The target, the photosystem II oxygen evolving complex protein PsbP from Deinococcus, poses a problem of mixed chemistry. Its site spreads nonpolar side chains across strands, helices and loops, with acidic and basic groups scattered among them. A binder has to cover the greasy parts while leaving each charge either a partner or access to water. The binder here is a 69-residue miniprotein with two helices.

Target sequence: MKVLRTLFPVALLAGTLAGAQTLVPLSDPKLPFRFSHPQGWLGVDLGDRASGVSMVSAKAPPATMIRLLFVPKNGKAINVVQELGGFEQGLKSTGVTLKTLTSRAASYGGVSGTEREYQLSKGKDVLRMRVWFGNGSKNLYSFQLTDTAARYAAANALYTKVLATVRF

Starting binder sequence: MDTKELEALEKKFDDALEDLRKLYEEVKNIDEEKAEETLATISLVAFMKEITVAPFKVMKKLWEKYAGN

Folding the sequences together gives this model.
């Protein structure tokens, strides 16, 4: 290892704030929204000019994942509930057992949509997801949280704070 | 999301899985509890990889539907 510039100090800060998480603002001209994200989380740049941003926690694997995605509508009408149905069929195509725990109308940053929470099971393994599809004026948005069942309550509380910061 | 970016995401999962498999091989005959924890973690990471790809297929389909395909 040639240079370990910031690893140790960042790890100490991330580990010292049990149950508390500072949010850091992010404004990127490539994104059609701005938001604040948990300090110390690692960005996963997918390189997709039309996809958004993904970030993962520094927790033990599997990491908690937040994804804030968008797709241009190009003037076409969309039905959010139908698009969520397609997303669900995509999940089911992996052979998982999908259980919808909640489904509700939800708005973030003034954009209306539908939000669902799921339990995904495969054998003994269980994951939880929270997914919002939003019908923006120029974009369809898809905002997602994925975590283990054990960590979901805490991750969901943090994710709710992140979503509250989203502005279009 | 194009195919290259999906491949990069899949590679990140595959690299994590490879590291975990190496850890399993290191501990499997030394520390049974750690070995079991590592196998459970491998299973969960593989599962998370699978469900991450499925939303990409939906988003690519939506992109093609709205972006002028």

Every structure and every effect on binding described here is inferred by computation, and none has been observed in an experiment. Each variant is built on the working design, the best so far, and compared with it. Mutations always refer to the binder.

## E5D

Glu5, in the binder's first helix, only grazes the target's Asp48. Is predicted binding better or worse with E5D?

Better, and this variant becomes the working design. Asp5 brushes the target's Asp45, and the whole binder shifts: Phe13 moves from the target's Met65 to Pro61, Leu44 moves from Pro62 to Thr148, and Pro55 reaches Arg67. Since one acid near an acid replaces another, the gain may come from this repositioning.

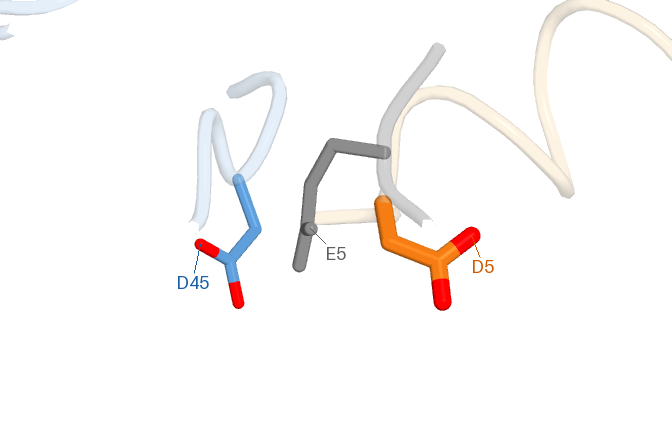
E5D near the target's Asp45, with the old binder laid onto the new pose, the old side chain gray, the new one orange and target residues blue. These views use one predicted model apiece and draw its polar contacts as dashes; only those that persist from model to model count as bonds in the text.

## K34E

Lys34, in the binder's second helix, has no lasting contact with the target. How does K34E change predicted affinity?

It probably lowers it. Glu34 forms a salt bridge with the target's Lys2, but binder Pro55 loses the target's Arg67, and binder Phe56 loses Leu46 and Met65. An ion pair outside the main site apparently does not repay the lost packing.

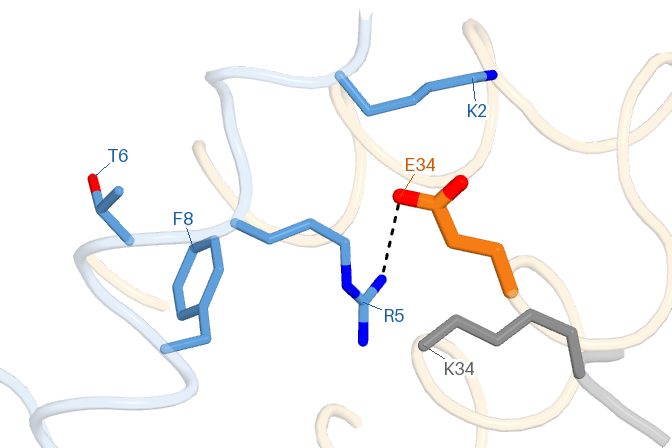
K34E with the target's Lys2, Arg5, Thr6 and Phe8.

## K12Y

Lys12, in the first helix, makes only glancing contact with the target's Pro61. What does K12Y do to modelled binding?

It strengthens it, and Tyr12 is carried forward. The tyrosine lies against the target's Val56, Lys59, Ala60 and Pro61 and hydrogen-bonds to the backbone of Ala58. A flat ring with a polar tip plausibly suits a loop that offers both carbon surface and exposed backbone.

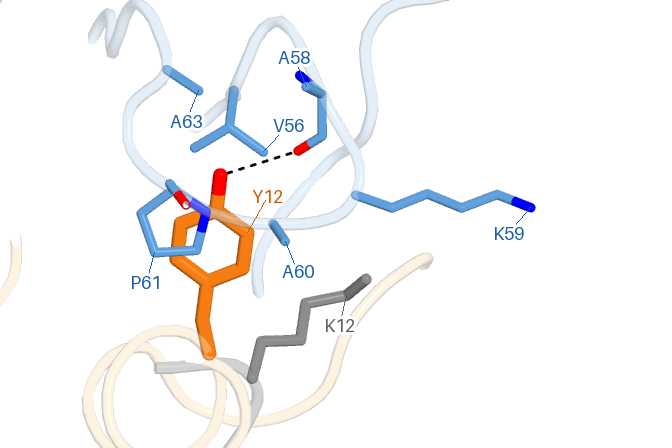
K12Y with the target's Val56 and Ala58 to Pro61, the old binder laid onto the new pose.

## Y12E

The binder's Tyr12 now holds that loop through packing and a hydrogen bond. Is binding expected to be better or worse with Y12E?

Neither; the prediction is about the same, and tyrosine stays. Glu12 merely skims the target's Lys59 and Pro61. However, binder Thr3 and Lys4 pick up contacts with the target's Leu42 and Gly43, including a backbone hydrogen bond, which may offset the loss of the ring.

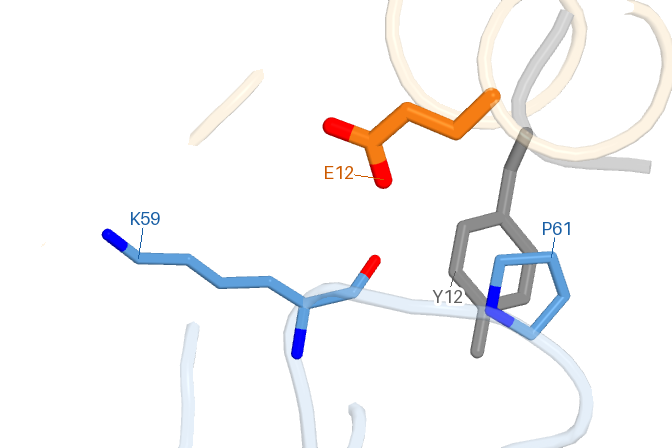
Y12E with the target's Lys59 and Pro61, the old binder laid onto the new pose.

## F56Y

Phe56, in the second helix, rests on the target's strand residues Arg67 and Leu69. How does F56Y change computed affinity?

It probably leaves it unchanged, and Phe56 remains. Tyr56 keeps no stable contact with the target, while binder Ala67 gains a backbone hydrogen bond to the target's Asn74. The phenylalanine's particular contacts seem dispensable in this variant.

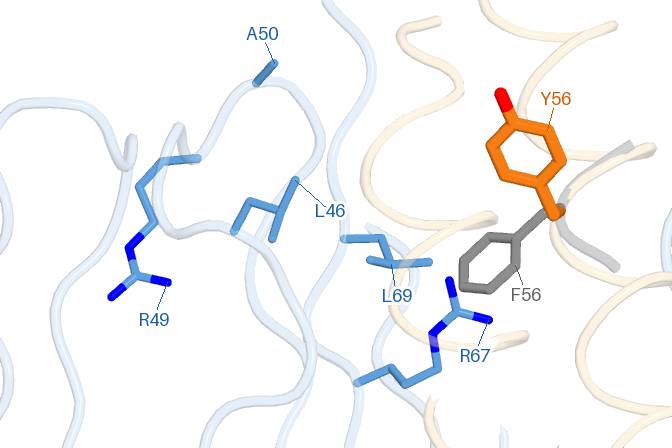
F56Y with the target's Leu46, Arg67 and Leu69.

## D5T

In the working design, the binder's Asp5 no longer touches the target consistently. What does D5T do to predicted binding?

Nothing notable, so Asp5 stays. Thr5 lightly touches the target's Asp45, Ser51 and Ser54. A neutral side chain does about as well as the acid, suggesting that the charge is not what makes Asp5 useful.

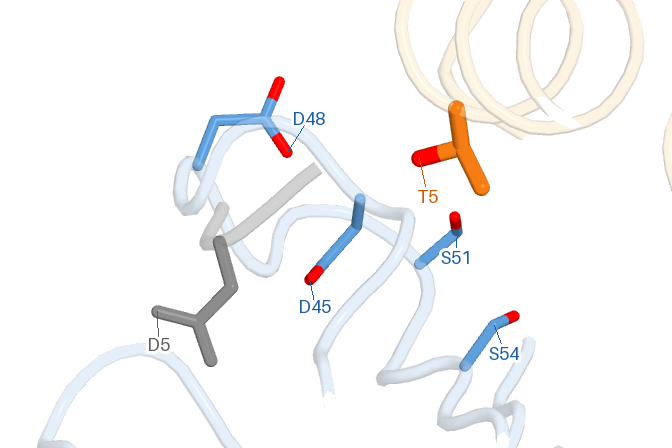
D5T with the target's Asp45, Asp48, Ser51 and Ser54, the old binder laid onto the new pose.

## Y66F

Tyr66, near the end of the second helix, sits against the target's Lys73, Lys76, Ile78 and Glu83. It hydrogen-bonds to Glu83 and, through its backbone, to Lys76. Is modelled binding better or worse with Y66F?

Neither, and Tyr66 is retained. Phe66 loses Glu83 but still lies on Lys73, Lys76 and Ile78, with its backbone now bonded to Asn74. The hydroxyl probably adds little, as an exposed hydrogen bond largely replaces one to water.

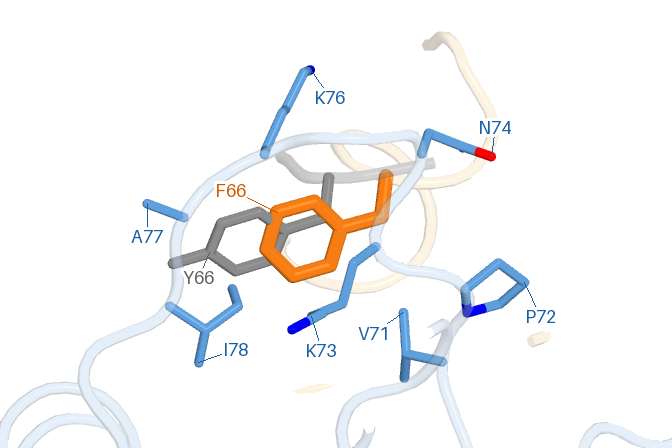
Y66F with the target's Lys73, Asn74, Lys76 and Ile78.

## Y12H

The binder's Tyr12 reaches from the target's Val56 to Pro61 and bonds to the Ala58 backbone. How does Y12H change expected affinity?

It probably lowers it. His12 contacts the target's Val44 and Val56 but gives up the loop from Ala58 to Pro61. The smaller ring may lack the reach, and no new contacts appear elsewhere to compensate as they do with glutamate.

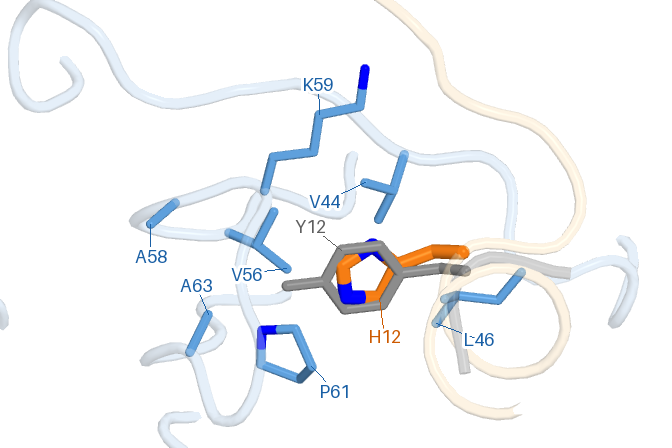
Y12H with the target's Val44, Val56, Ala58, Lys59 and Pro61.

## Y12V

Tyr12 presents a broad face to the target's Lys59, Ala60 and Pro61. What does Y12V do to computed binding?

It weakens it. Val12 touches the target's Val44, Lys59 and Pro62 without the hydrogen bond, and the binder settles differently: Phe13 slides from the target's Pro61 to Pro62, which binder Met48 loses. Valine is short and a poor helix former, and either property could contribute.

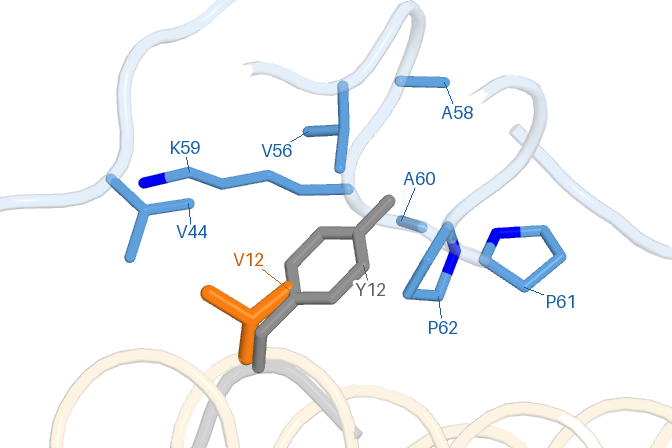
Y12V with the target's Val44, Val56 and Ala58 to Pro62.

## F56L

The binder's Phe56 still leans on the target's Arg67 and Leu69. Is predicted binding better or worse with F56L?

Worse. Leu56 makes no persistent contact with the target. Neither does the tolerated Tyr56, so contacts do not explain the difference. An aromatic ring may help here in some other way, perhaps by supporting the binder's own shape.

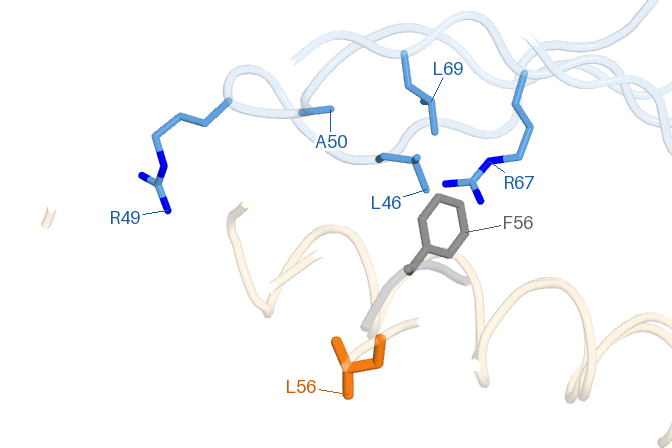
F56L with the target's Leu46, Arg67 and Leu69.

## E50D

Glu50, in the second helix, touches the target's Thr94 and forms a salt bridge with Lys122. How does E50D change modelled affinity?

It probably leaves it unchanged, and Glu50 stays. Asp50 preserves both interactions, likely because the long, flexible lysine can meet an acid of either length.

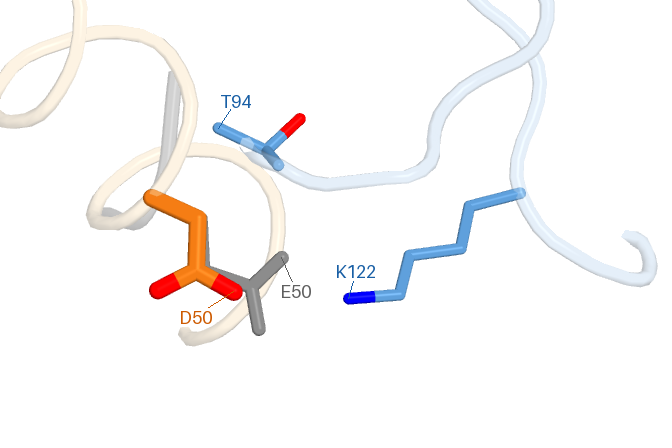
E50D with the target's Thr94 and Lys122.

## A8S/T41E/P55E

In the first helix, Ala8 grazes the target's Val44 and Asp45. In the second, Thr41 grazes the target's Pro62, and Pro55 sits on Phe87 and Leu91. What does A8S/T41E/P55E do to predicted binding?

It strengthens it greatly, and all three mutations enter the working design. Ser8 settles against Asp45 and Glu41 against Pro62. Glu55 keeps Phe87 while gaining a salt bridge to the target's Arg67 and a hydrogen bond to Gln144.

Glutamate seems well matched here, with carbon atoms for the nonpolar surface and a carboxylate for the polar groups beside it. Removing a proline may also steady the helix. Still, this variant cannot assign the credit to any one mutation.

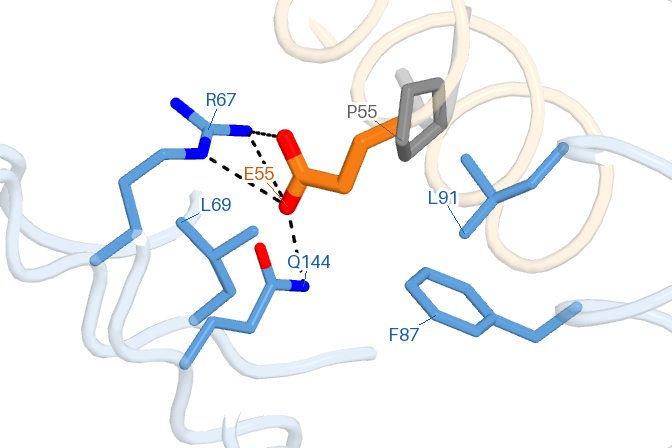
P55E with the target's Arg67, Leu69, Phe87, Leu91 and Gln144.

## S8A

The binder's new Ser8 rests against the target's Asp45. Is computed binding better or worse with S8A?

Neither, and Ser8 stays. Ala8 makes the same contact, so the hydroxyl appears unnecessary. This reversal points to Glu41, Glu55 or both as the source of the preceding gain.

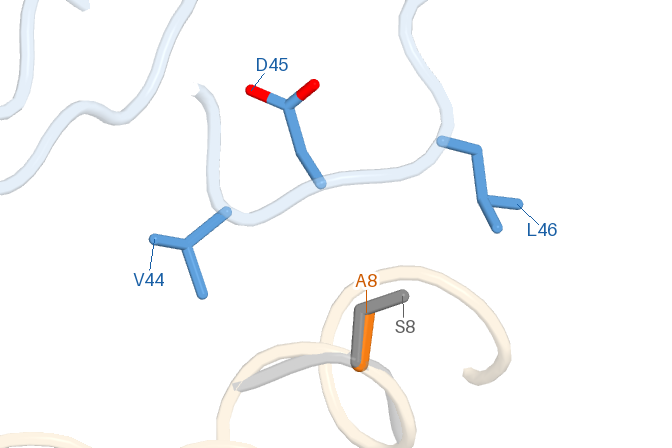
S8A with the target's Val44, Asp45 and Leu46.

## L9Y/S43A/K65R

Binder Leu9 lies on the target's Val44 and Met65. In the second helix, Ser43 hydrogen-bonds to the target's Asp125, and Lys65 pairs with Glu83. How does L9Y/S43A/K65R change predicted affinity?

It probably leaves it unchanged, and none of the three is adopted. Tyr9 keeps Val44, trades Met65 for Asp45, Ser54 and Arg67, and hydrogen-bonds to Ser54. Ala43 cannot bond to Asp125, while Arg65 preserves the salt bridge. The effects may each be small, or they may cancel.

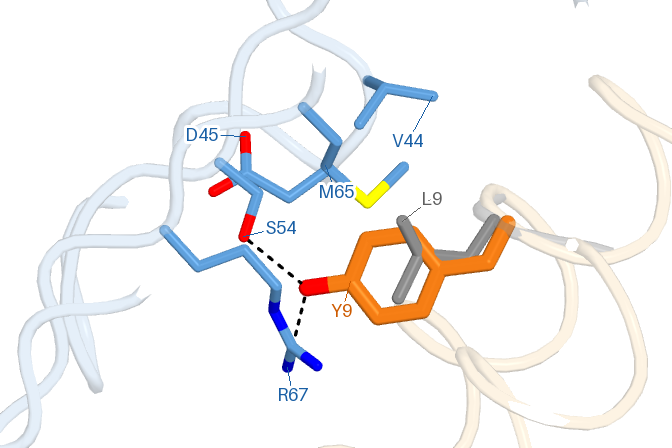
L9Y with the target's Val44, Asp45, Ser54, Met65 and Arg67.

## S43H

The binder's Ser43 makes its hydrogen bond to Asp125 in a target loop. What does S43H do to expected binding?

Nothing notable, and serine remains. His43 only brushes Asp125. With no other mutation to mask the loss, this suggests that the hydrogen bond is worth little.

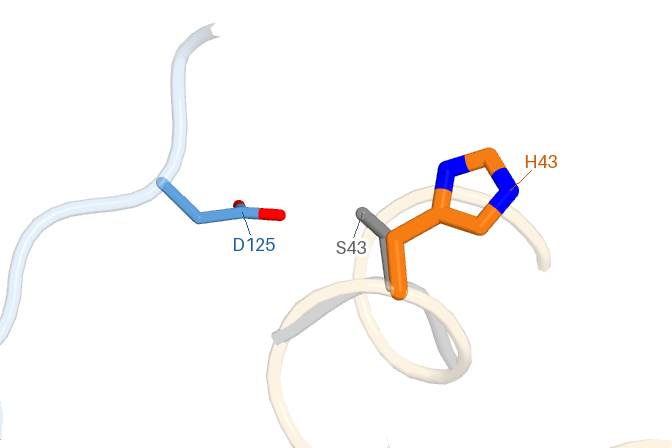
S43H with the target's Asp125.

## Y12K/E41T/E55P

Binder Tyr12 covers the target's Val44, Val56, Met65 and the loop from Ala58 to Pro61. Binder Glu41 lies on Pro62, and Glu55 engages Arg67, Phe87 and Gln144. Is modelled binding better or worse with Y12K/E41T/E55P?

Much worse. Lys12 and Thr41 make no lasting contact. Pro55 touches the target's Arg67, Phe87 and Leu91 but can form neither the salt bridge nor the hydrogen bond. The result agrees with the earlier gains from these positions, though it does not separate their shares.

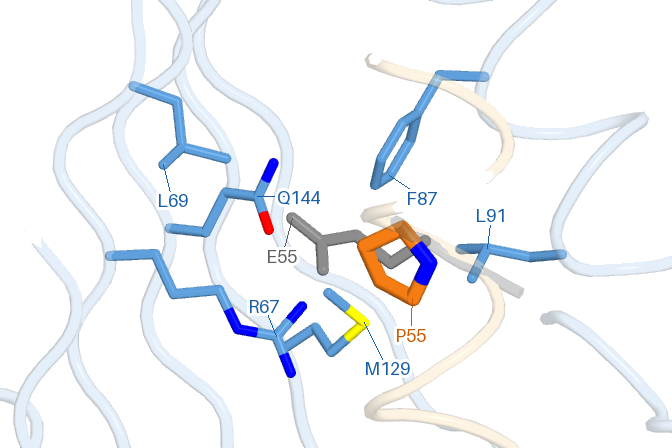
E55P with the target's Arg67, Phe87, Leu91 and Gln144.

## M59Q

Met59, in the second helix, lies against the target's strand residues Leu69 and Ser142. How does M59Q change computed affinity?

It probably leaves it unchanged, and Met59 stays. Gln59 keeps Leu69, loses Ser142 and hydrogen-bonds to the backbone of the target's Phe70. A polar side chain of similar length seems acceptable when it finds a partner.

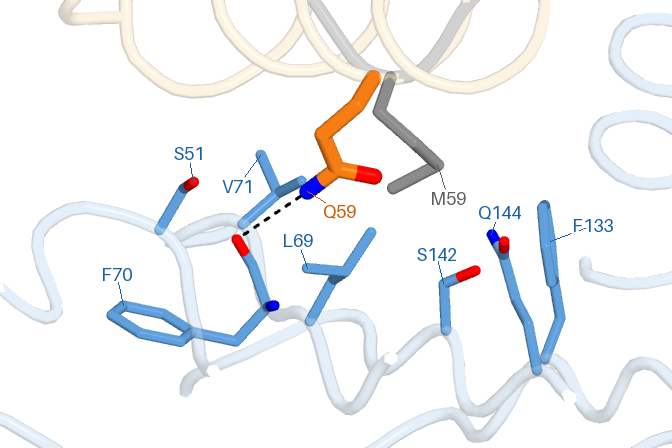
M59Q with the target's Leu69, Phe70 and Ser142.

## Y12L

The binder's Tyr12 spans the target's Val44, Val56, Met65 and the Pro61 loop, bonding to Ala58. What does Y12L do to predicted binding?

Binding is predicted to hold steady, and tyrosine is kept. Leu12 touches only the target's Lys59 and Pro62, while binder Phe13 moves from Pro61 to Pro62. The contacts do not explain why this is tolerated. Leucine suits a helix better than valine, but it is also tested in a design that now has Glu41 and Glu55.

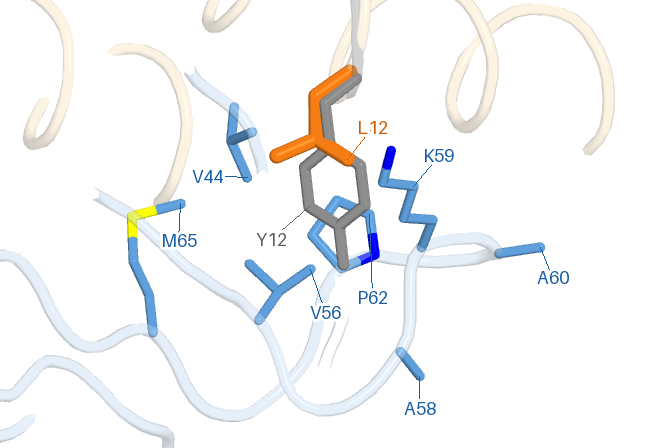
Y12L with the target's Val44, Val56, Lys59, Pro62 and Met65.

## Y66F

In the current working design, Tyr66 rests on the target's Lys76, Ile78 and Glu83. It bonds to Glu83 and, through its backbone, to Asn74 and Lys76. Is binding expected to be better or worse with Y66F in this setting?

Neither, so Tyr66 remains. Phe66 keeps the packing and the bond to Asn74 but loses those to Glu83 and Lys76. Once again, the hydroxyl appears optional.

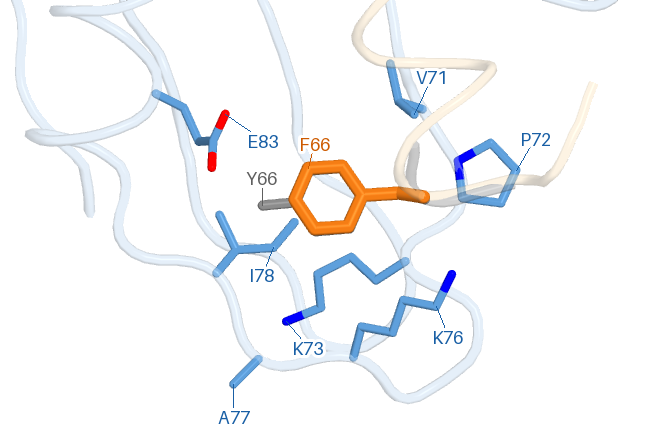
Y66F with the target's Lys76, Ile78 and Glu83.

## What the target wants

The best design carries E5D/A8S/K12Y/T41E/P55E and is predicted to bind far better than the starting design, with a confidently modelled interface.

Final binder sequence: MDTKDLESLEKYFDDALEDLRKLYEEVKNIDEEKAEETLAEISLVAFMKEITVAEFKVMKKLWEKYAGN

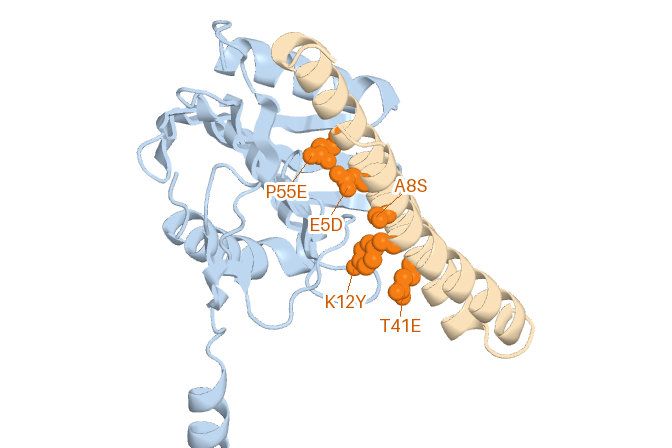
The final complex, with the target pale blue, the binder pale orange and the side chains that differ from the start as orange spheres.

The predictions favor a nonpolar second helix with well-placed acids. Binder Phe47, Met48 and Ile51 cover the target's patch around Val96, Leu120 and Leu127, and binder Trp63 lies on Phe70, Val71 and Pro72, although none of these is tested by mutation. The largest predicted gain comes with glutamates at binder positions 41 and 55, the former resting on the target's Pro62 and the latter pairing with Arg67 and Gln144. On the first helix, Tyr12 fits the target's loop from Ala58 to Pro61, though leucine and glutamate each match it in the setting tested.

Elsewhere on the binder, the models accept either aromatic tried at 56 and 66, either acid at 50, methionine or glutamine at 59, aspartate or threonine at 5, and serine or alanine at 8. The side-chain hydrogen bonds from Ser43 and Tyr66 appear expendable. The predictions disfavor lysine, histidine or valine at 12, leucine at 56, glutamate at 34, and a combined return to Lys12, Thr41 and Pro55. A new salt bridge looks most promising where it adds to the packing at the main site rather than displacing it.